# Side-chain substitutions in a minibinder against PemK

The target is the growth inhibitor PemK from Alphaproteobacteria.

Target sequence: MPLPAPRPGLVIGYEFLYREDAAAGRENAARPHPCAIVLVVGDHPGERVSVVAISHSPPAASAAHDYMRLTAADARQMGLDSGDHWVNLRDINSFDWPGYDLKPIAPGRSYVFGRMGRTAFERLVAALRARRGLKVLDRR

Starting binder sequence: MPEKKKVAKAKVYKARTGDENPYAYFIEFFDEDGNNVEPAIFDEAPGSDTIKIHPQLEADYVEVEDSDGNVRRLRAEVIQ

Modelled complex:
């Protein structure tokens, strides 16, 4: 199964590691999440990519500014299910493509859910730039 | 009360961020031992004389490797 080229806005199956899990000494996530590629550095082979995780869990009210809500139309366009979705802006994973934590979205399936629509992706990039700095976990 | 983290080095990457006008600059920071120090910066390239750092970081000067591999010593300015 050929690997996709990494592109900004591509939504992949990735075993995303949250900062609290890394602080607890874990090297592996419990399962893959839909993750959007937000940065791509360099050229093939071995591009360095940064991803953010997308989940169904609504943020606590006190943390709402650390998340970007996706509309149902946004989620459908990027190949996600019909539930509510939030993009975590607080935690970022970076790795050399394709990395050890890239996973098929289901057994025997593609690595790719889809690609974010232009408007949704531009909102995501703007939200990340507005944060004055990014906290990035370096993965393999 | 997080203490400020000392920075000695930075690496600047020209990152693709879309299909049109496809780049921004991603800057990672490192201490004297080569350990990554957060937060990183995602915005503009450093100026000719200075490099912006997050308020949680501390440096007088930073050894900056730009996206072309050229190394310069730039004065740190804390982001407003």
């Amino acid at each position: 199964m050929p690997l996709p080229a990494p592109r900004p806005g591509l939504v992949i199956g990735y075993e995303f590691l949250y900062r609290e899990d890394a602080a607890a000494g874990r090297e592996n996530a419990a399962r893959p999440h839909p993750c959007a590629i937000v940065l791509v550095v360099g050229d093939h082979p071995g591009e360095r990519v940064s991803v953010v995780a997308i989940s169904h869990s609504p943020p606590a009210a006190s943390a709402a500014h650390d998340y970007m809500r996706l509309t149902a139309a946004d989620a459908r366009q990027m190949g996600l299910d019909s539930g509510d979705h939030w993009v975590n802006l607080r935690d970022i994973n970076s790795f050399d493509w394709p990395g050890y934590d890239l996973k098929p979205i289901a057994p025997g399936r593609s690595y790719v859910f889809g690609r974010m629509g232009r408007t949704a992706f531009e909102r995501l990039v703007a939200a990340l730039r507005a944060r004055r700095g990014l906290k990035v976990l370096d993965r393999r | 009360m997080p203490e400020k983290k000392k920075v000695a080095k930075a690496k600047v990457y020209k990152a693709r961020t879309g299909d049109e006008n496809p780049y921004a600059y991603f800057i990672e920071f490192f201490d004297e031992d080569g350990n990554n120090v957060e937060p990183a910066i995602f915005d503009e390239a450093p100026g000719s004389d200075t490099i912006k750092i997050h308020p949680q970081l501390e440096a007088d000067y930073v050894e900056v490797e730009d996206s072309d591999g050229n190394v310069r010593r730039l004065r740190a300015e804390v982001i407003q």

Nothing here rests on measurement; all structures and effects on binding are computed predictions.

## The binder's third strand

Following I41E, the target is predicted to be bound less well than by the starting design, which remains the reference. Binder I41, in the third strand, only grazes target R132. Glutamate might seem a natural partner for that arginine, but the mutant cannot be placed reliably on the target, so contacts do not explain the loss.

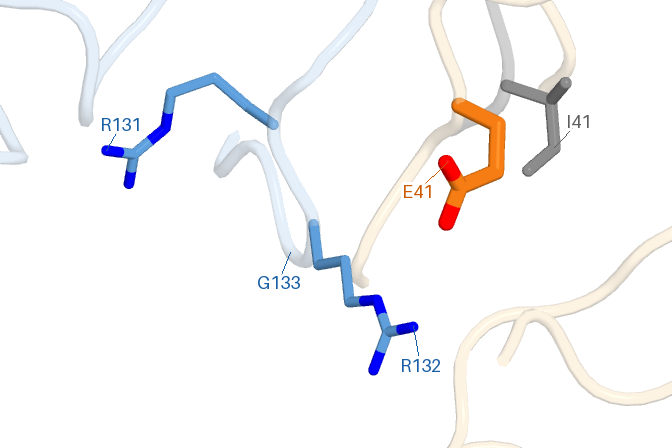
Binder substitution I41E near target R131, R132 and G133, with the old side chain in gray, the new one in orange and target residues in blue. The close-ups each come from a single predicted structure, whose polar contacts are dashed; the text counts only contacts that most of the models share.

Benchmarked against the reference, the P39S mutant ranks far higher for predicted binding and replaces it. Binder P39, in the same strand, rests against target G133. Serine instead makes a backbone hydrogen bond with target V136 and a hydrogen bond to target D138. The pose shifts: binder A40 gives up its backbone pairing with target L134, and binder Y23 gains a hydrogen bond to target R129. Serine has the backbone NH and the hydroxyl that proline lacks, and these probably let the strand settle into a better register.

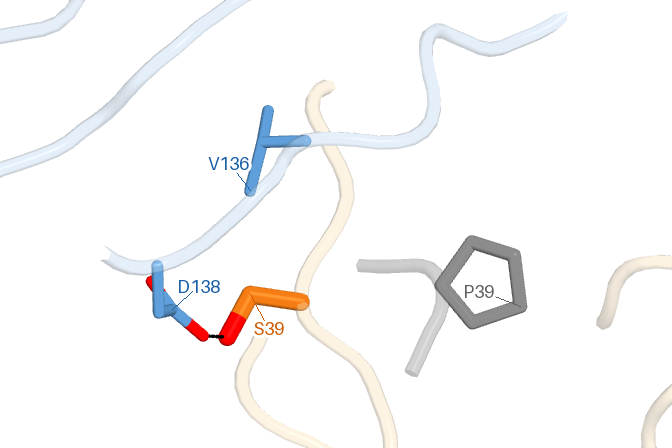
P39S with target V136 and D138, the old binder laid onto the new pose.

A40K amounts to a downgrade in predicted binding and is dropped. Binder A40 makes only light contact with target L134, K135 and V136, whereas lysine reaches the backbone of target R129 and R131. The pose shifts again, binder S39 pairs with target L134, and binder E28 comes close to the like-charged target D138. The new hydrogen bonds apparently do not repay this displacement.

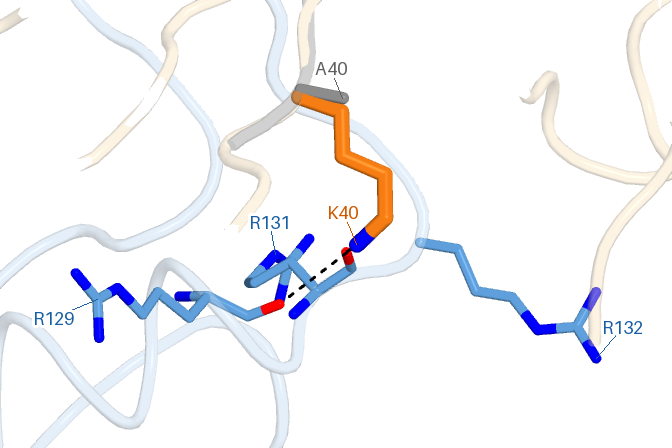
A40K with target R129, R131 and R132, the old binder laid onto the new pose.

## The hydrophobic patch and the neighboring arginines

With A24M and I41V together, the target is expected to be bound better, and this mutant becomes the reference. In the binder's second strand, A24 scarcely reaches target L39 and R129, while the longer methionine lies against both. Binder I41, which since P39S contacts target L39, I92, L134 and V136, shrinks to a valine that keeps the L39 contact and the backbone bond to L134. Methionine plausibly fills space that alanine leaves empty, although this mutant alone cannot separate the two substitutions.

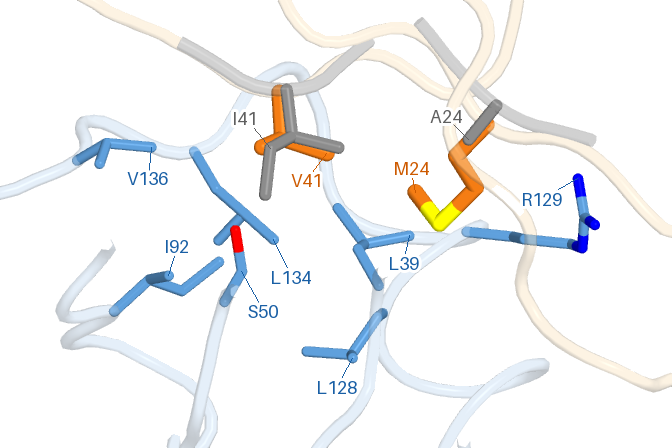
A24M and I41V with target L39, S50, I92, L128, R129, L134 and V136.

Set against the reference, D43F ranks far lower for predicted binding and is discarded. Binder D43, in the loop after the third strand, forms a salt bridge with R129 on a target helix. Phenylalanine still touches that arginine but cannot pair with its charge, and binder T17 loses contact with target V125. Nonpolar contact seems a poor replacement for the ion pair.

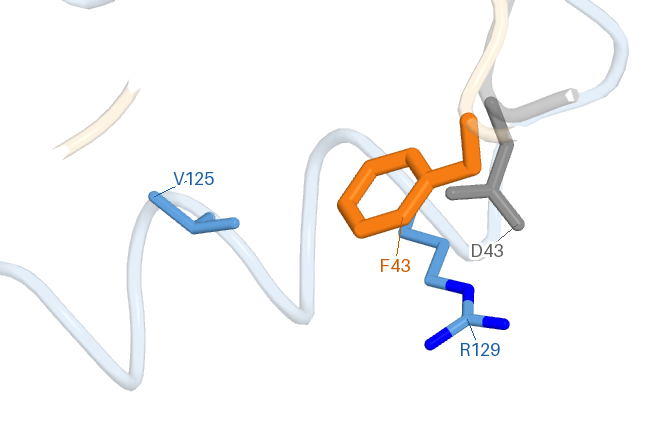
D43F with target V125 and R129.

F26H with Q80N is a neutral change in predicted binding, and the reference stands. Binder F26, in the second strand, sits against target S94 and V136; the smaller, more polar histidine only brushes these and their neighbors. At the binder's C-terminus, Q80 grazes target R132, and asparagine finds no lasting partner. Neither original side chain appears essential, though opposing effects could cancel.

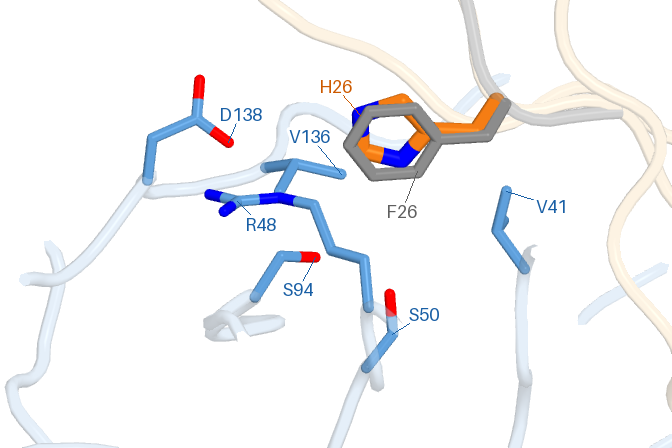
F26H with target V41, R48, S50, S94, V136 and D138.

Following the reversion V41I, the target is predicted to be bound about as well as by the reference, so valine stays. Isoleucine at binder position 41 keeps the backbone bond to target L134 and extends its nonpolar contacts from target L39 to I92, L134 and V136, without evident benefit. Either branched side chain suits the patch, which points to A24M as the source of the earlier gain.

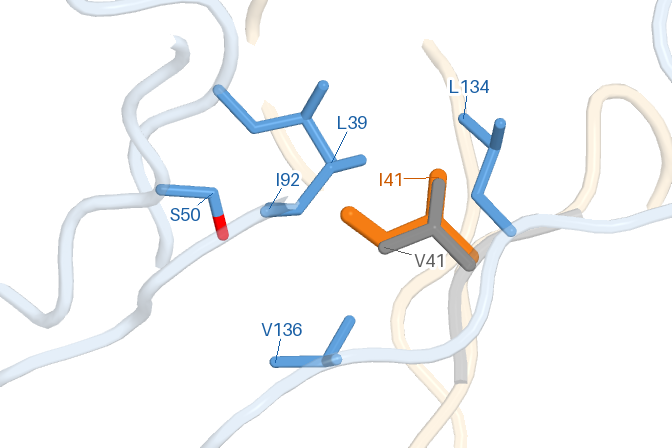
V41I with target L39, S50, I92, L134 and V136.

Compared with the reference, D43E ranks higher for predicted binding and is carried forward. Binder D43 forms its salt bridge with target R129. Glutamate, one methylene longer, lies along both R129 and R132, makes a backbone hydrogen bond with R129 and moves the salt bridge to R132. The added reach probably lets it engage both arginines, even though binder K52 now sits near the like charge of R132.

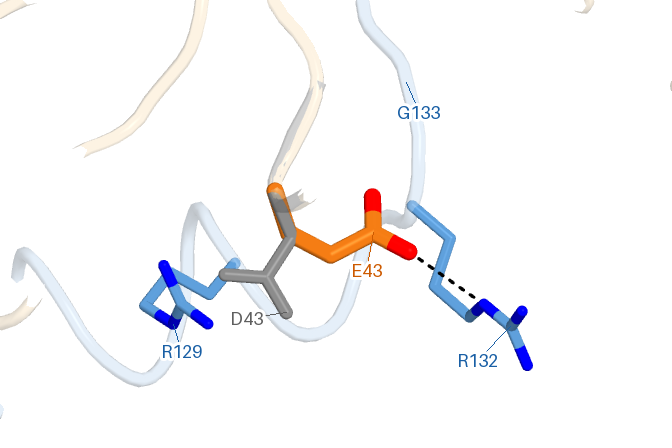
D43E with target R129, R132 and G133.

## The first strand and side chains across the binder's sheet

K14H registers as a large downgrade in predicted binding and is not kept. In the binder's first strand, lysine and histidine alike make only glancing contact with target V40 and V41, so local contacts do not explain the result. Further along the binder, E20 loses its salt bridge with target R118, and N21 and P22 lose contact with target V125 and R129. The effect may be indirect, through the seating of this loop.

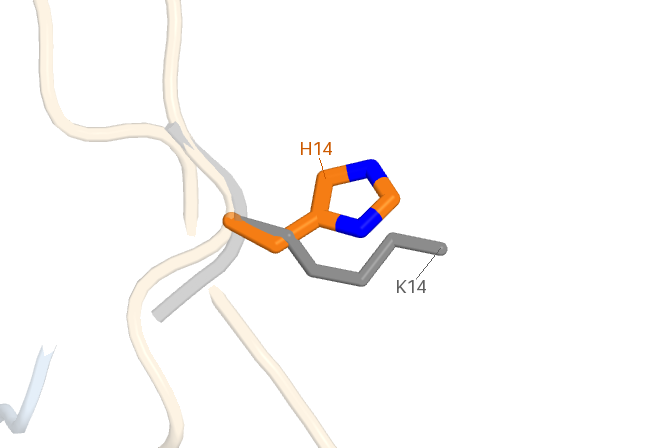
K14H, with no target residue close enough to be drawn.

After E43Q, the target is expected to be bound less well, and glutamate is retained. Glutamine at binder position 43 still touches target R129 but loses the hydrogen bond to it, along with the salt bridge to target R132. Because the two side chains are nearly the same size, the comparison suggests that the negative charge matters as well as the reach.

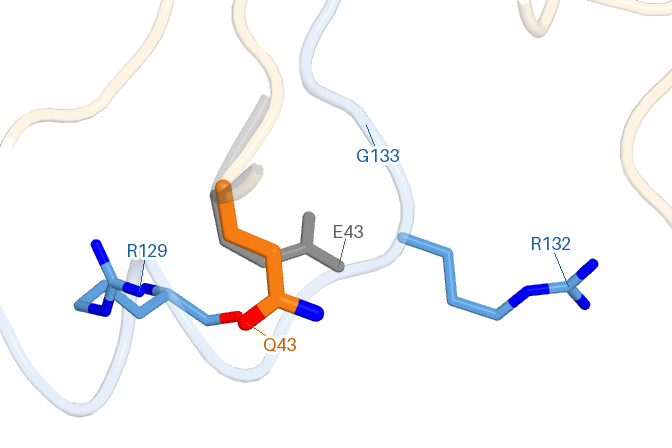
E43Q with target R129, R132 and G133.

Against the reference, the mutant with A15Y and A40M ranks far lower for predicted binding and is set aside. Binder A15, in the first strand, fits against target L39, and binder A40 skims target L134, K135 and V136. With both enlarged, no dependable pose emerges. Crowding is a plausible cause, but neither substitution can be singled out.

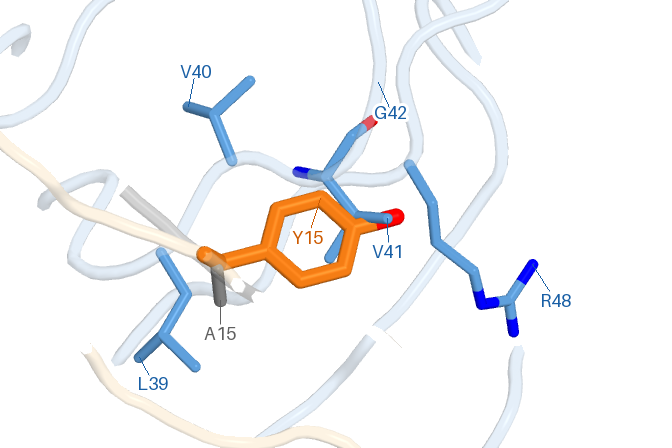
A15Y with target L39, V40, V41, G42 and R48, the mutant laid onto the earlier design's pose.

M24L is a large downgrade in predicted binding, so methionine stays. Leucine at binder position 24 touches the same target residues, L39 and R129, and the contacts offer no clear explanation. The flexible, unbranched methionine may fit a space that alanine underfills and branched leucine occupies awkwardly.

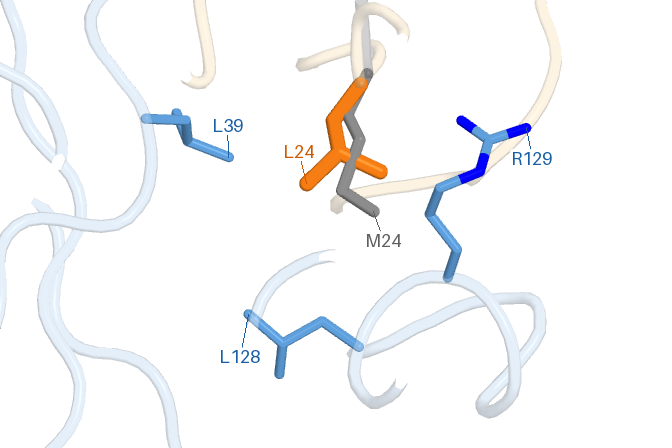
M24L with target L39, L128 and R129.

## Strand pairing and the flanking loops

Following S39G, the target is predicted to be bound far less well, and the reference is unchanged. Binder S39 bonds to the backbone of target V136 and to target D138; glycine loses both and pairs with target L134 instead. The pose shifts, and binder E20, N21 and P22 lose their contacts with the target helix. Glycine has a backbone NH too, so relief from proline seems insufficient to account for serine's advantage.

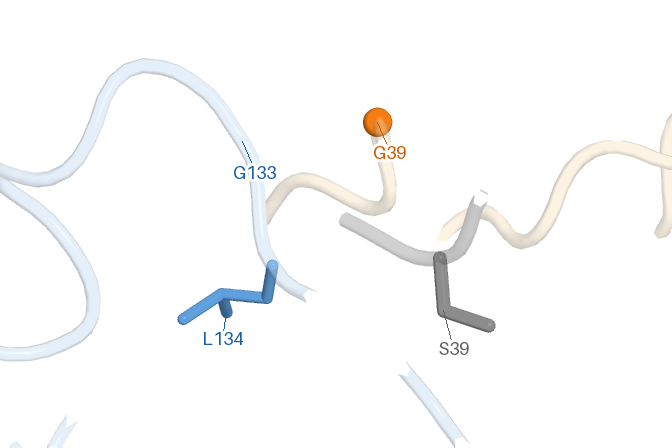
S39G with target G133 and L134, the old binder laid onto the new pose.

Benchmarked against the reference, G18W ranks far lower for predicted binding and is dropped. Binder G18, in the loop after the first strand, hardly touches target P8 and F121. Tryptophan presses against both, as well as target R115 and R118, but the pose shifts. Binder T17 and N21 leave target V125, and binder E20 loses its salt bridge with R118. The large ring probably gains its contacts at the expense of the loop's fit.

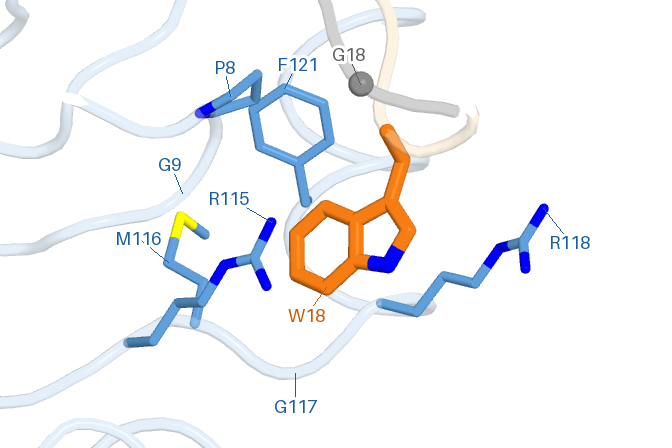
G18W with target P8, G9, R115, M116, G117, R118 and F121.

R16M with S39L amounts to a large downgrade in predicted binding, and neither is kept. Binder R16, in the first strand, pairs with the backbone of target V40, hydrogen-bonds to the backbone of target G42 and forms a salt bridge with target D43. Methionine holds no steady contact. Leucine at binder position 39 trades serine's bonds for contact with target I92 and backbone pairing with target L134, in a different pose. Polar anchors disappear from both strands, so their shares of the loss cannot be separated.

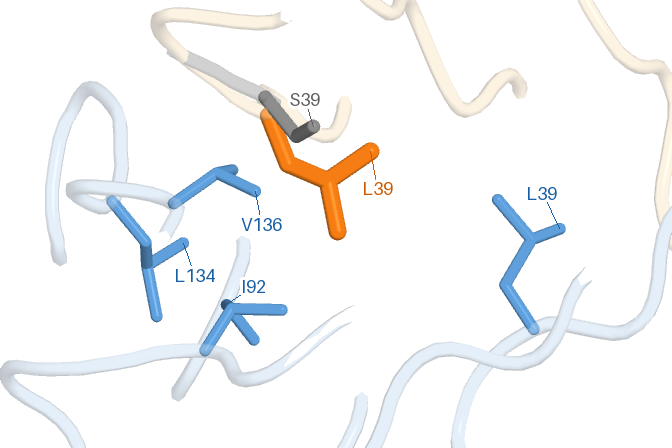
S39L with target L39, I92, L134 and V136, the old binder laid onto the new pose.

With S39A, the target is expected to be bound far less well, and serine remains. Alanine at binder position 39 touches target L134 and V136, but the bond to target D138 is gone and backbone pairing moves from V136 to L134. In the shifted pose, binder N21, P22 and Y23 lose their contacts with the target helix. Alanine differs from serine only by the hydroxyl, which supports the inference that this group holds the strand in register.

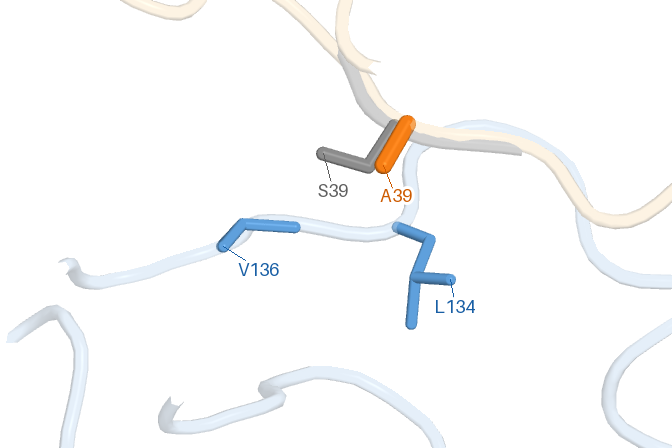
S39A with target L134 and V136, the old binder laid onto the new pose.

Relative to the reference, E43R ranks far lower for predicted binding and is discarded. Binder E43 engages target R129 and R132, whereas the arginine mutant has no reliable placement on the target. Repulsion is the likely cause, consistent with the predicted losses for uncharged glutamine and phenylalanine here.

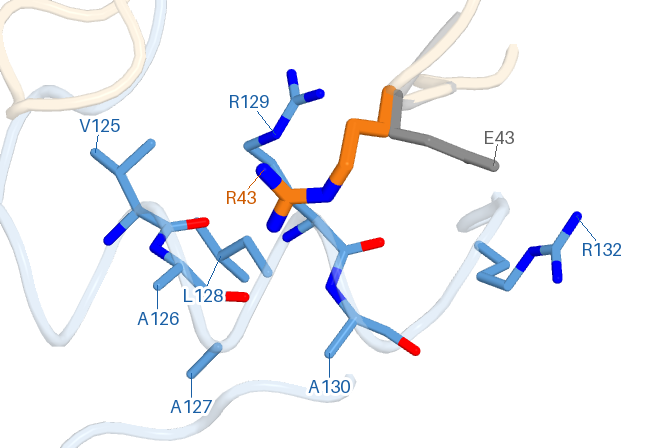
E43R with target residues V125 to A130 and R132, the mutant laid onto the earlier design's pose.

## The resulting interface

The best design carries A24M, P39S, I41V and D43E. It is predicted to bind far better than the starting design, and its interface is modelled with confidence.

Final binder sequence: MPEKKKVAKAKVYKARTGDENPYMYFIEFFDEDGNNVESAVFEEAPGSDTIKIHPQLEADYVEVEDSDGNVRRLRAEVIQ

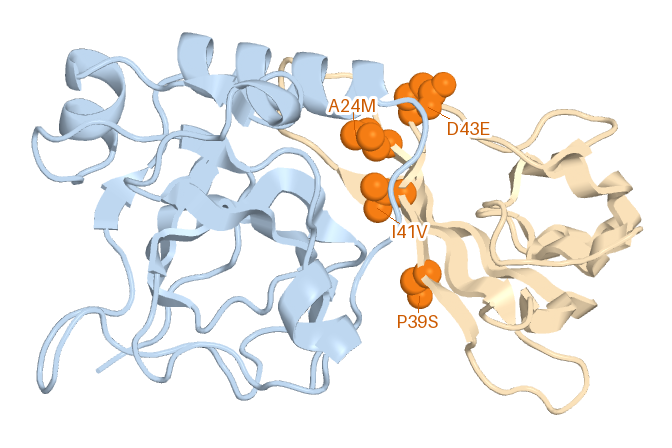
The final complex, with the target in pale blue, the binder in pale orange and side chains that differ from the start as orange spheres.

The predictions favor a binder whose third strand pairs with the backbone of target L134 and V136, with serine at binder position 39 bonding to target D138. Target L39 is best met by methionine at binder position 24 and by valine or isoleucine at 41. Beside target R129 and R132, binder position 43 favors an acid, glutamate over aspartate. The favored pose also keeps binder R16 anchored to target V40, G42 and D43, and the following loop seated against target R118, V125 and R129.

The predictions disfavor proline, glycine or alanine at binder position 39, an uncharged or basic residue at 43, leucine at 24 and histidine at 14. They also argue for keeping binder positions 18 and 40 small and, less certainly, 15. Extra contacts from a larger side chain are no predicted advantage where they displace the strand pairing or the loop.